Mutations in a minibinder against cyanobacterial thioredoxin

Target, thioredoxin from Cyanophyceae: MATKQQFSSFADLLTGSDLPVLVDFYAEWCGPCRLMAQTFAQIAPQVKGRVKLVKINTEAYPQLAAQYQVQALPTLVVFRDGAVMARVEGALSGDQILQWLQTQGL

Starting binder: GSSYLNILIINDDNDDDDDDDDEAEAEDADADFEGEDDASLEQYFYFYQNLYYQLLRQAAGASPDARARYAVRIARVYRRLQRIRARLNARRQQ

Computed backbone of the complex, before any changes:
């Protein structure tokens, strides 16, 4: 389940979030990104209230992909307090994401 | 502000609106990078260069239907790389 929300900047999204933000940088042409979209849906109930899940279309916002040095799709980036906390390239399973978040103290 | 980011938020909660909103394709198909400083142009260049090669790899393994989408994307990314390179070259002539 996904909703679009408006922000004046990505920094406002980050500073307005009380929770860490896990971002999936993706593109419509990207086959592994479709698997990641399913994985996000699977883990959403398990991370509700602990991590905010966000998807960013790199074709719509290439400036963000460039700013955060996204070099392959999909790329997951965890933000906390407005700063990059961790990142990983490639599609992960739901268990892999949950385990990865746990290693970050999330 | 006159411009906003429309960011897709994923939640398991169905009380949020717009569950019929799909990931919208960006309308800006031919960015020209006007007004970007050198650091930003270099960041864009490395992003699109990596994207170009990932597109080529995925197109090589794609079904015939998907290859048409890859071909359009590859051409668009290649054009953006050429524009970024031209702007960087113009700056180096200063």
């Amino acid at each position: 389940m996904a909703t679009k929300q408006q922000f004046s900047s990505f920094a406002d999204l980050l500073t307005g979030s009380d929770l860490p933000v896990l971002v999936d940088f993706y593109a419509e042409w990207c086959g592994p990104c479709r698997l990641m979209a399913q994985t996000f849906a699977q883990i959403a109930p398990q991370v509700k209230g602990r991590v905010k899940l966000v998807k960013i279309n790199t074709e719509a916002y290439p400036q963000l992909a460039a700013q955060y040095q996204v070099q392959a799709l999909p790329t997951l980036v965890v933000f906390r307090d407005g700063a990059v906390m961790a990142r990983v390239e490639g599609a992960l399973s739901g268990d892999q994401i949950l385990q990865w978040l746990q290693t970050q103290g999330l | 502000g006159s411009s906003y980011l429309n960011i897709l938020i994923i939640n398991d909660d169905n009380d949020d609106d717009d569950d019929d909103d799909d990931e919208a394709e960006a309308e800006d198909a031919d960015a020209d990078f006007e007004g970007e400083d050198d650091a930003s142009l270099e960041q864009y260049f490395y992003f699109y260069q990596n994207l170009y090669y990932q597109l080529l790899r995925q197109a090589a393994g794609a079904s015939p239907d998907a290859r048409a989408r890859y071909a359009v994307r590859i051409a668009r990314v290649y054009r953006r790389l050429q524009r970024i390179r031209a702007r960087l070259n113009a700056r180096r002539q200063q």

All structures here are computer models, and every effect on binding is predicted from them rather than measured.

Round 1. Y4D+D21S changes binder loop residue Tyr4, which rests on target Ser8, and first-helix Asp21, which has no stable contact. The variant ranks level with the parent sequence, the best design so far, which is kept. Asp4 lies against target Gln6 and Ser21 grazes target Lys4, suggesting that the aromatic ring is dispensable.

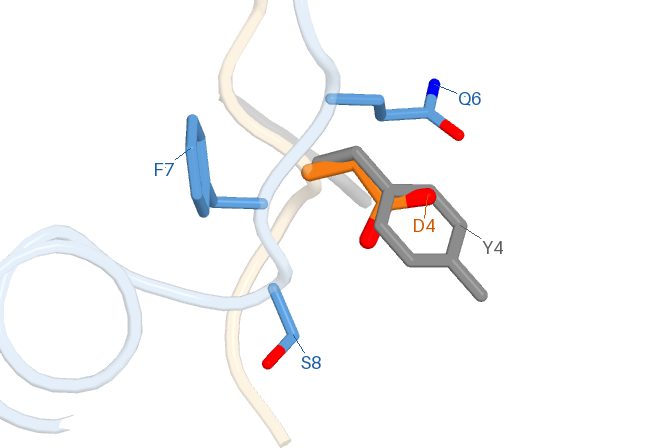
Y4D beside target Gln6, Phe7 and Ser8, with the old side chain gray, the new one orange and target residues blue. In every panel, a dashed line is a polar contact in that particular model; the text counts only contacts that most of the models share.

Round 2. D21N+N50M alters Asp21 again, along with Asn50, which meets target Gln71 from the binder's second helix. The predicted effect is positive, and both mutations enter the parent sequence. Met50 extends across target Val70, Gln71, Ala72 and Leu73, while Asn21 makes no lasting contact. A flexible, nonpolar side chain plausibly suits this largely hydrophobic loop, although neither mutation is tested alone.

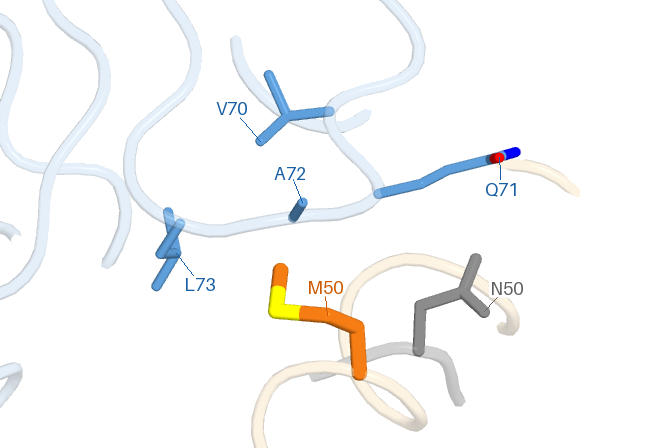
N50M with target Val70, Gln71, Ala72 and Leu73.

Round 3. D13E+D15E lengthens binder loop residues Asp13 and Asp15, which brush target Lys48 and Met1, respectively. The ranking hardly moves, and the parent sequence stays. Both glutamates only skim target Met1, so the extra reach appears to offer little.

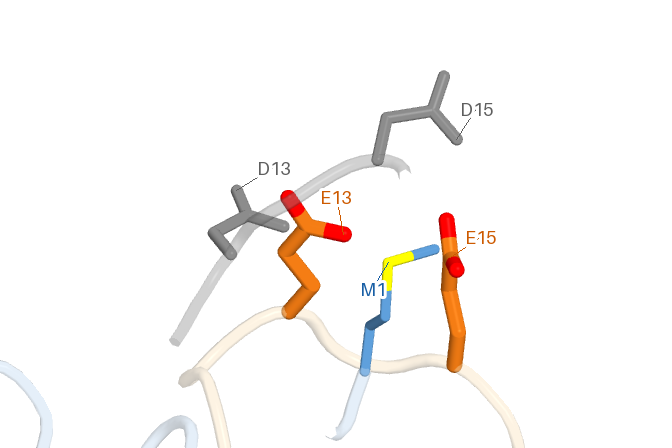
D13E+D15E near target Met1, with the old binder superimposed on the new pose.

Round 4. In N6Q+L55V, binder strand residue Asn6 starts out hydrogen-bonded to target Gln6, and second-helix Leu55 rests against target Trp29. This variant ranks lower and is dropped. The new glutamine keeps a backbone hydrogen bond to target Tyr61 but loses the bond to target Gln6. Val55 still reaches the tryptophan, though a shorter, β-branched side chain may fit it less well and is less favorable in a helix.

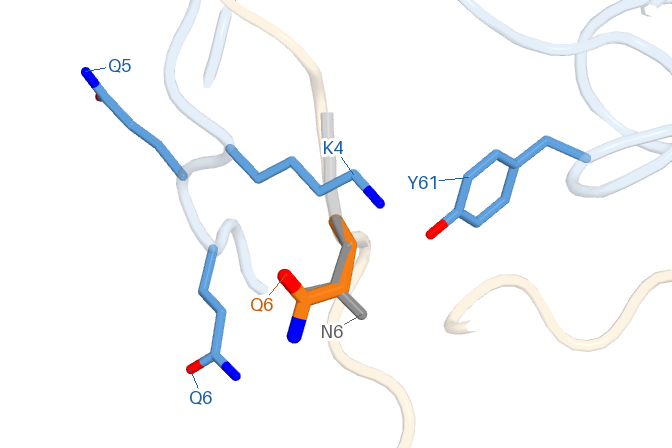
N6Q among target Lys4, Gln5, Gln6 and Tyr61.

Round 5. E23V+Y48Q replaces binder Glu23, which has no consistent target partner, and Tyr48, which lightly touches target Pro62. The predicted effect is strongly negative, and the pair is discarded. The complex cannot be modelled reliably. Such sparse original contacts do not explain the drop, though either mutation might disturb the binder's own helices.

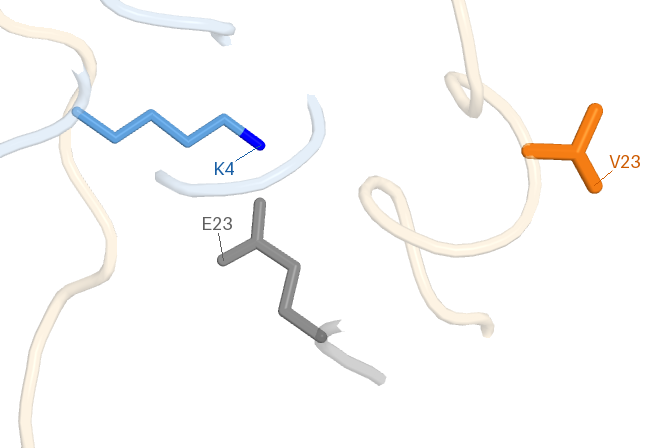
E23V near target Lys4, with the variant overlaid on the earlier design's pose.

Round 6. N11V+N14F puts hydrophobic residues in place of binder loop residues Asn11 and Asn14, both in glancing contact with target Met1. The predicted effect is neutral, so neither is retained. The binder shifts, neither new side chain finds a stable partner, and its strand loses some packing. Added hydrophobicity seems of little use without a surface to cover.

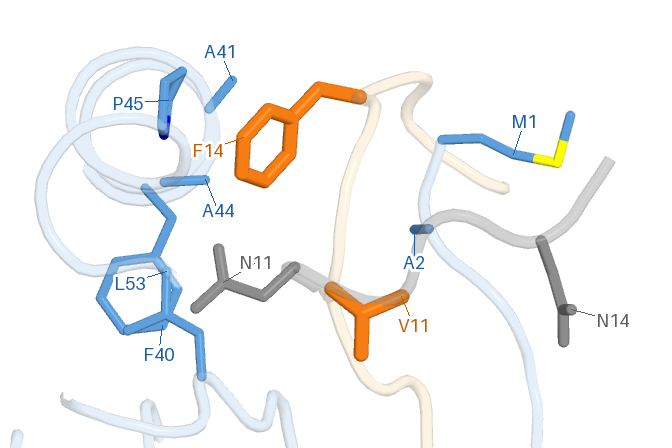
N11V+N14F with target residues including Met1, Ala2, Phe40 and Leu53.

Round 7. Q43H+L55I changes both ends of the binder's second-helix contact surface, where Gln43 meets target Ala66 and Leu55 meets target Trp29. The design ranks below the parent sequence and is set aside. Its placement is too uncertain to assign contacts. Isoleucine is β-branched like the valine of round 4, a possible shared drawback, but histidine may also contribute.

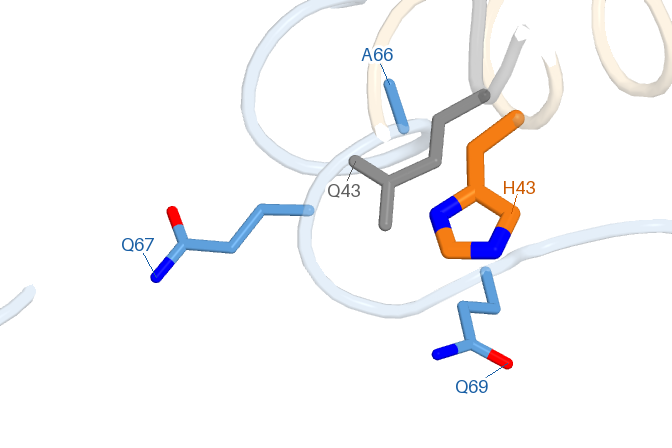
Q43H near target Ala66, Gln67 and Gln69.

Round 8. N6F+L8F alters the binder strand, where Asn6 hydrogen-bonds to target Gln6 and Leu8 lies over target Ala2, Thr3, Lys4 and Lys55. The rank is essentially unchanged, and the parent sequence stands. Phe6 contacts target Lys4 and Gln6, while Phe8 packs only against Lys4. Backbone hydrogen bonds to target Tyr61 and Lys55 persist, which may explain the tolerance. Losing the Asn6 side-chain bond is evidently not always costly, casting suspicion on Val55 in round 4.

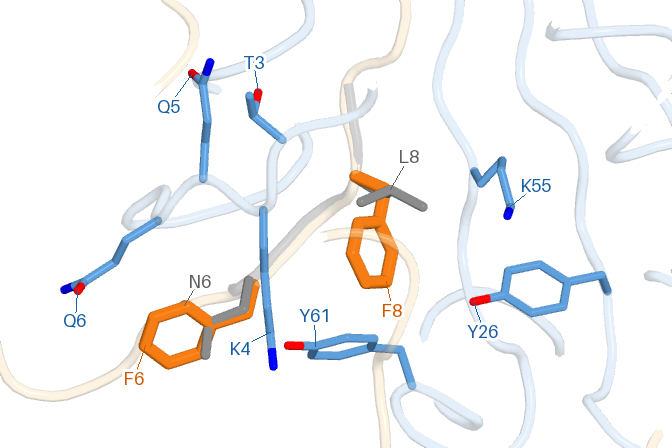
N6F+L8F with target residues including Lys4, Gln6, Lys55 and Tyr61.

Round 9. D12E+Q58E involves binder loop residue Asp12, which lacks a regular partner, and second-helix Gln58, which leans on target Trp29. The variant ranks higher and becomes the parent sequence. Glu12 forms a salt bridge with target Lys52. Glu58 contacts target Trp29 and Cys30 and hydrogen-bonds to the backbone of Gly31. A carboxylate is a good acceptor for a backbone NH at the start of a helix, but either new interaction could account for the gain.

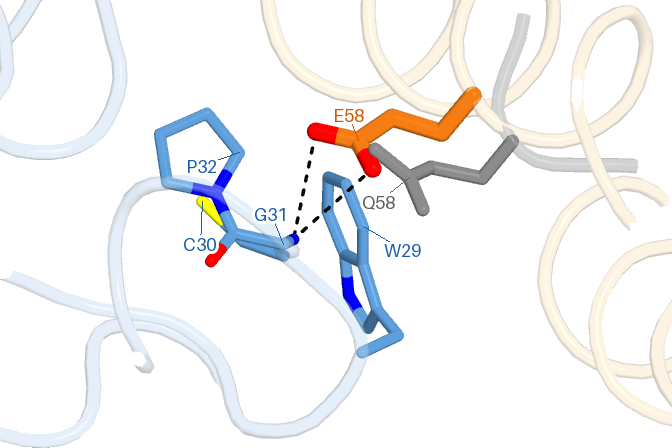
Q58E with target Trp29, Cys30, Gly31 and Pro32.

Round 10. I9E+Q43Y replaces binder Ile9, which pairs with the target Thr3 backbone and contacts Gln5, Phe7 and Lys52, and binder Gln43, beside target Ala66. The ranking falls steeply, with no dependable model of the complex, and both mutations are rejected. Placing a charge against target Phe7 is a likely cost, though the bulk of Tyr43 cannot be excluded.

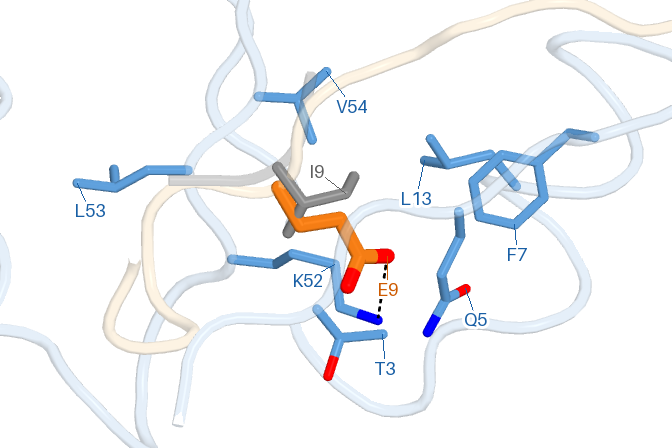
I9E with target residues including Thr3, Gln5, Phe7 and Lys52.

Round 11. I7F+L55E changes binder Ile7, nestled among target Phe7, Leu13 and Ile56, and binder Leu55, against target Trp29. A large negative effect is predicted, and the parent sequence is kept. No trustworthy arrangement emerges. Phenylalanine may overfill the hydrophobic space around position 7, and glutamate would put a charge where leucine covered the indole ring.

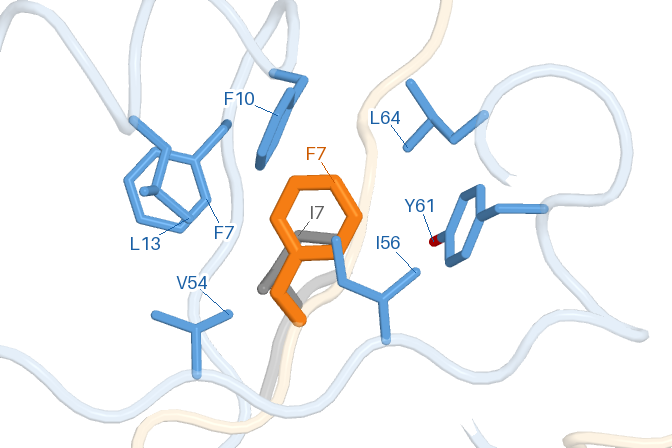
I7F with target residues including Phe7, Leu13, Ile56 and Tyr61.

Round 12. E23D+Y48F shortens binder Glu23, in faint contact with target Glu28, and removes the hydroxyl from binder Tyr48, which now rests on target Pro62. The pair ranks lower and is not adopted. Asp23 has no stable partner and Phe48 still meets the proline, so the contacts offer no clear explanation.

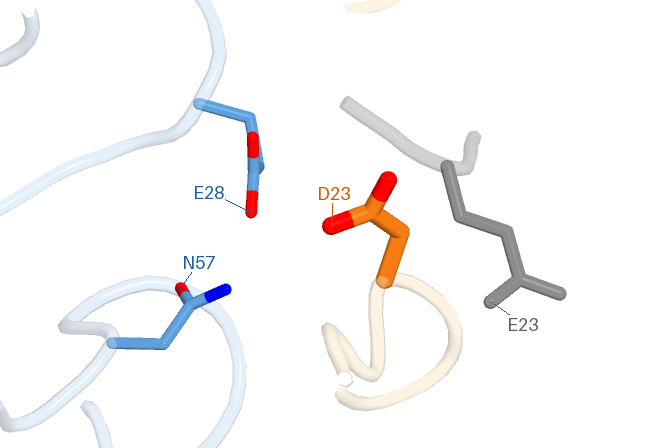
E23D near target Glu28 and Asn57, with the old binder aligned to the new pose.

Round 13. E12K+E23F reverses the charge of binder Glu12, the partner of target Lys52, and replaces binder Glu23, near target Glu28. No appreciable effect is predicted, and nothing is carried forward. Lys12 lies against target Thr3, and Phe23 finds no lasting contact. The salt bridge thus seems dispensable, which points toward Glu58 in round 9. The tolerance at position 23 likewise suggests that Tyr48 mattered in rounds 5 and 12.

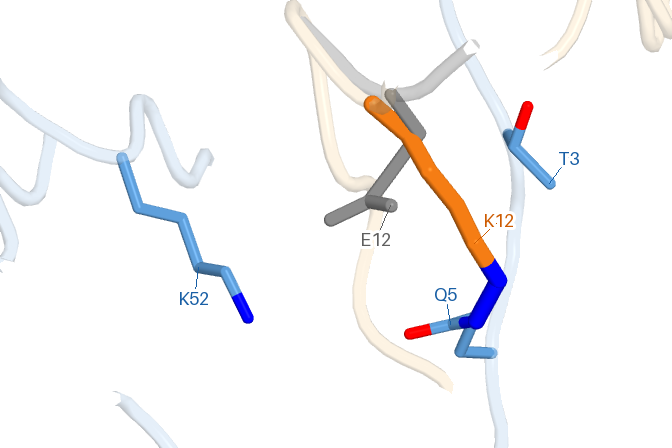
E12K with target Thr3, Gln5 and Lys52.

Round 14. F47A+E58P acts on the binder's second helix, where Phe47 covers target Thr58, Pro62, Ala65 and Ala66, and Glu58 engages target Trp29, Cys30 and Gly31. The variant ranks far lower and is abandoned. Its position on the target is unresolved. Alanine cannot fill the space of the ring, while proline lacks the carboxylate and may distort the helix.

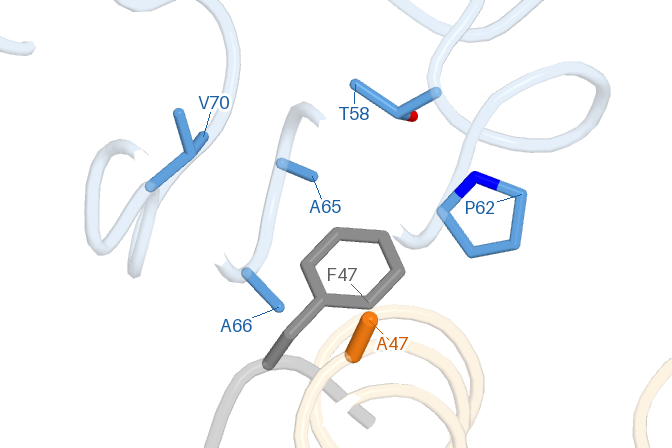
F47A with target Thr58, Pro62, Ala65, Ala66 and Val70.

Round 15. L8Y+L55K replaces binder Leu8, lying over target Ala2, Thr3 and Lys55, and binder Leu55, next to target Trp29. The predicted effect is sharply negative, and the parent sequence remains. The modelling yields no reliable complex. Since position 8 accepted a ring in round 8, the charge at position 55 is the likelier cause, although the tyrosine hydroxyl could also matter.

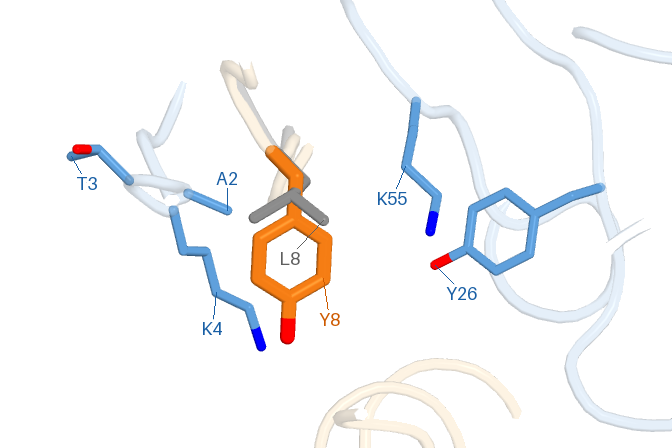
L8Y with target Ala2, Thr3, Lys4, Tyr26 and Lys55.

Round 16. L8M+D19Q changes the same binder Leu8 and loop residue Asp19, which has no persistent contact. The variant ranks alongside the parent sequence and does not replace it. Met8 keeps contact with target Ala2 and the backbone bond to target Lys55, while Gln19 remains unengaged. Binder Glu12 loses its salt bridge, again without an evident penalty.

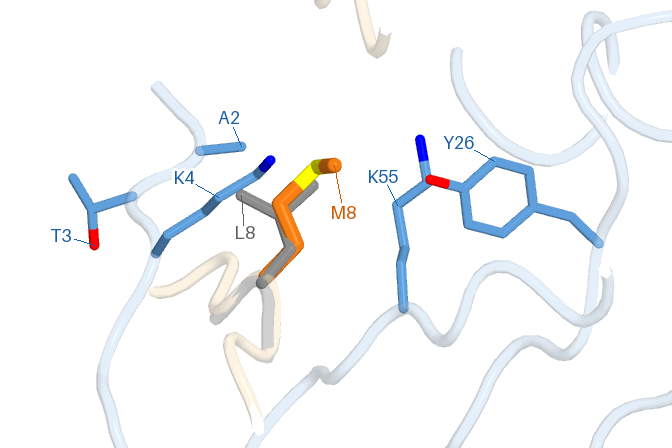
L8M beside target Ala2, Thr3, Lys4, Tyr26 and Lys55.

Round 17. Q43R+L51M alters second-helix residues Gln43, against target Ala66, and Leu51, against target Trp29. The design ranks higher, and both mutations join the parent sequence. Arg43 and Met51 keep the same partners, and binder Arg73 gains packing against target Glu59. Long, flexible side chains may settle better on these surfaces, but the contacts reveal little about the cause.

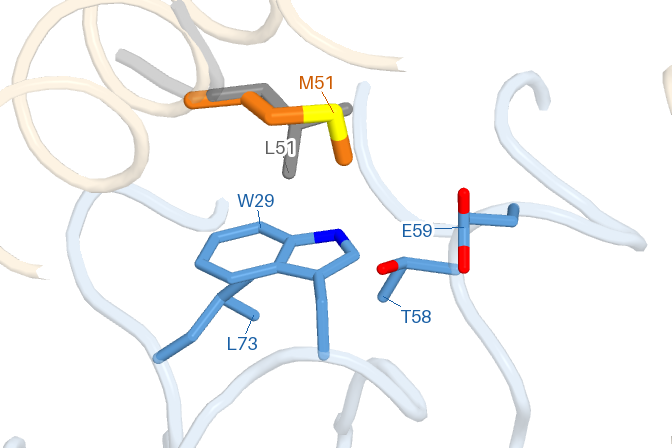
L51M with target Trp29, Thr58, Glu59 and Leu73.

Round 18. R73Y+V77Y changes the binder's third helix, where Arg73 touches target Trp29 and forms a salt bridge with target Glu59, and Val77 has no stable contact. The predicted effect is positive, giving a new parent sequence. Tyr73 lies against both target residues without the salt bridge, and Tyr77 hydrogen-bonds to both. Binder Met51 also reaches target Gln71 and Ala72, as Met50 loses much of its contact with that loop. Tyrosine probably suits this site by combining a broad ring with a hydrogen-bonding hydroxyl.

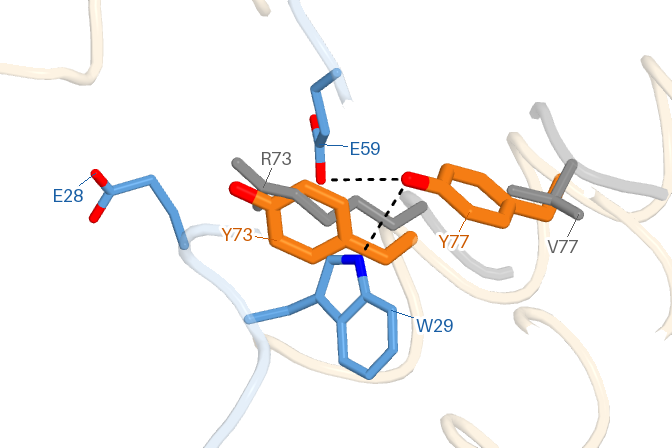
R73Y+V77Y with target Glu28, Trp29 and Glu59.

Round 19. R43V+L55V shortens binder Arg43, at target Ala66, and binder Leu55, at target Trp29. The result ranks much lower and is discarded. Both valines keep those partners, but binder Phe47 loses contact with target Ala66 and Val70, and binder Asp22 loses a salt bridge to target Lys4. The β-branched residues may unsettle the second helix.

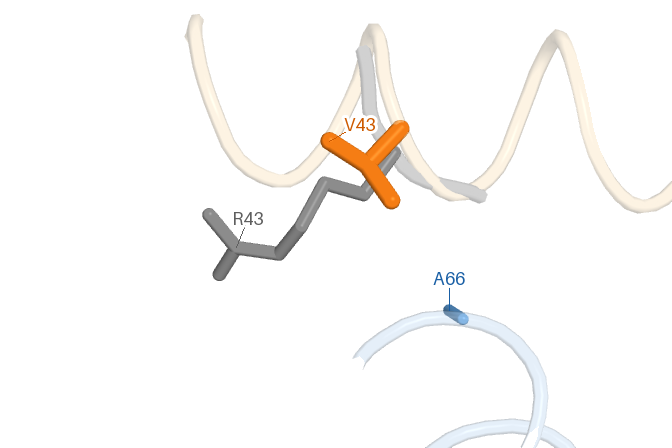
R43V beside target Ala66.

The best design comes from round 18, carries D12E+D21N+Q43R+N50M+L51M+Q58E+R73Y+V77Y, and ranks far above the starting binder, with a confidently predicted interface.

Final binder: GSSYLNILIINEDNDDDDDDNDEAEAEDADADFEGEDDASLERYFYFYQMMYYQLLREAAGASPDARARYAVYIARYYRRLQRIRARLNARRQQ

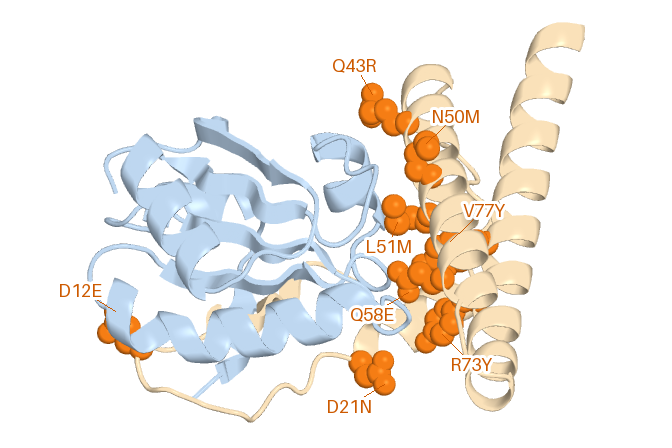
The final complex, with the target pale blue, the binder pale orange and side chains that differ from the start shown as orange spheres.

The predictions favor a binder strand, residues 5 to 10, that makes backbone hydrogen bonds with target Thr3, Gln5, Phe7, Leu53 and Lys55. Binder Leu5, Ile7 and Ile9 supply aliphatic side chains to the hydrophobic surface around target Phe7, while positions 6 and 8 tolerate some variation. On the second helix, the favored residues are aromatic Tyr44 and Phe47 over target Pro62 and Ala66, a long Arg43 beside them, and methionines at 50 and 51 near target Gln71 to Leu73. Target Trp29 is best surrounded by the nonpolar and aromatic side chains of binder Met51, Leu55, Tyr70 and Tyr73, with hydrogen bonds from Tyr77 to target Trp29 and Glu59, and from Glu58 to the target Gly31 backbone.

Because mutations come in pairs, individual effects remain inferences. Still, every variant that replaces binder Leu55 or Tyr48 ranks lower. The predictions also argue against a larger ring at binder position 7, a charge at 9, a small residue at 47, proline at 58, and rings or valine at 43. Changes confined to the loosely engaged loop after the strand bring no predicted gain.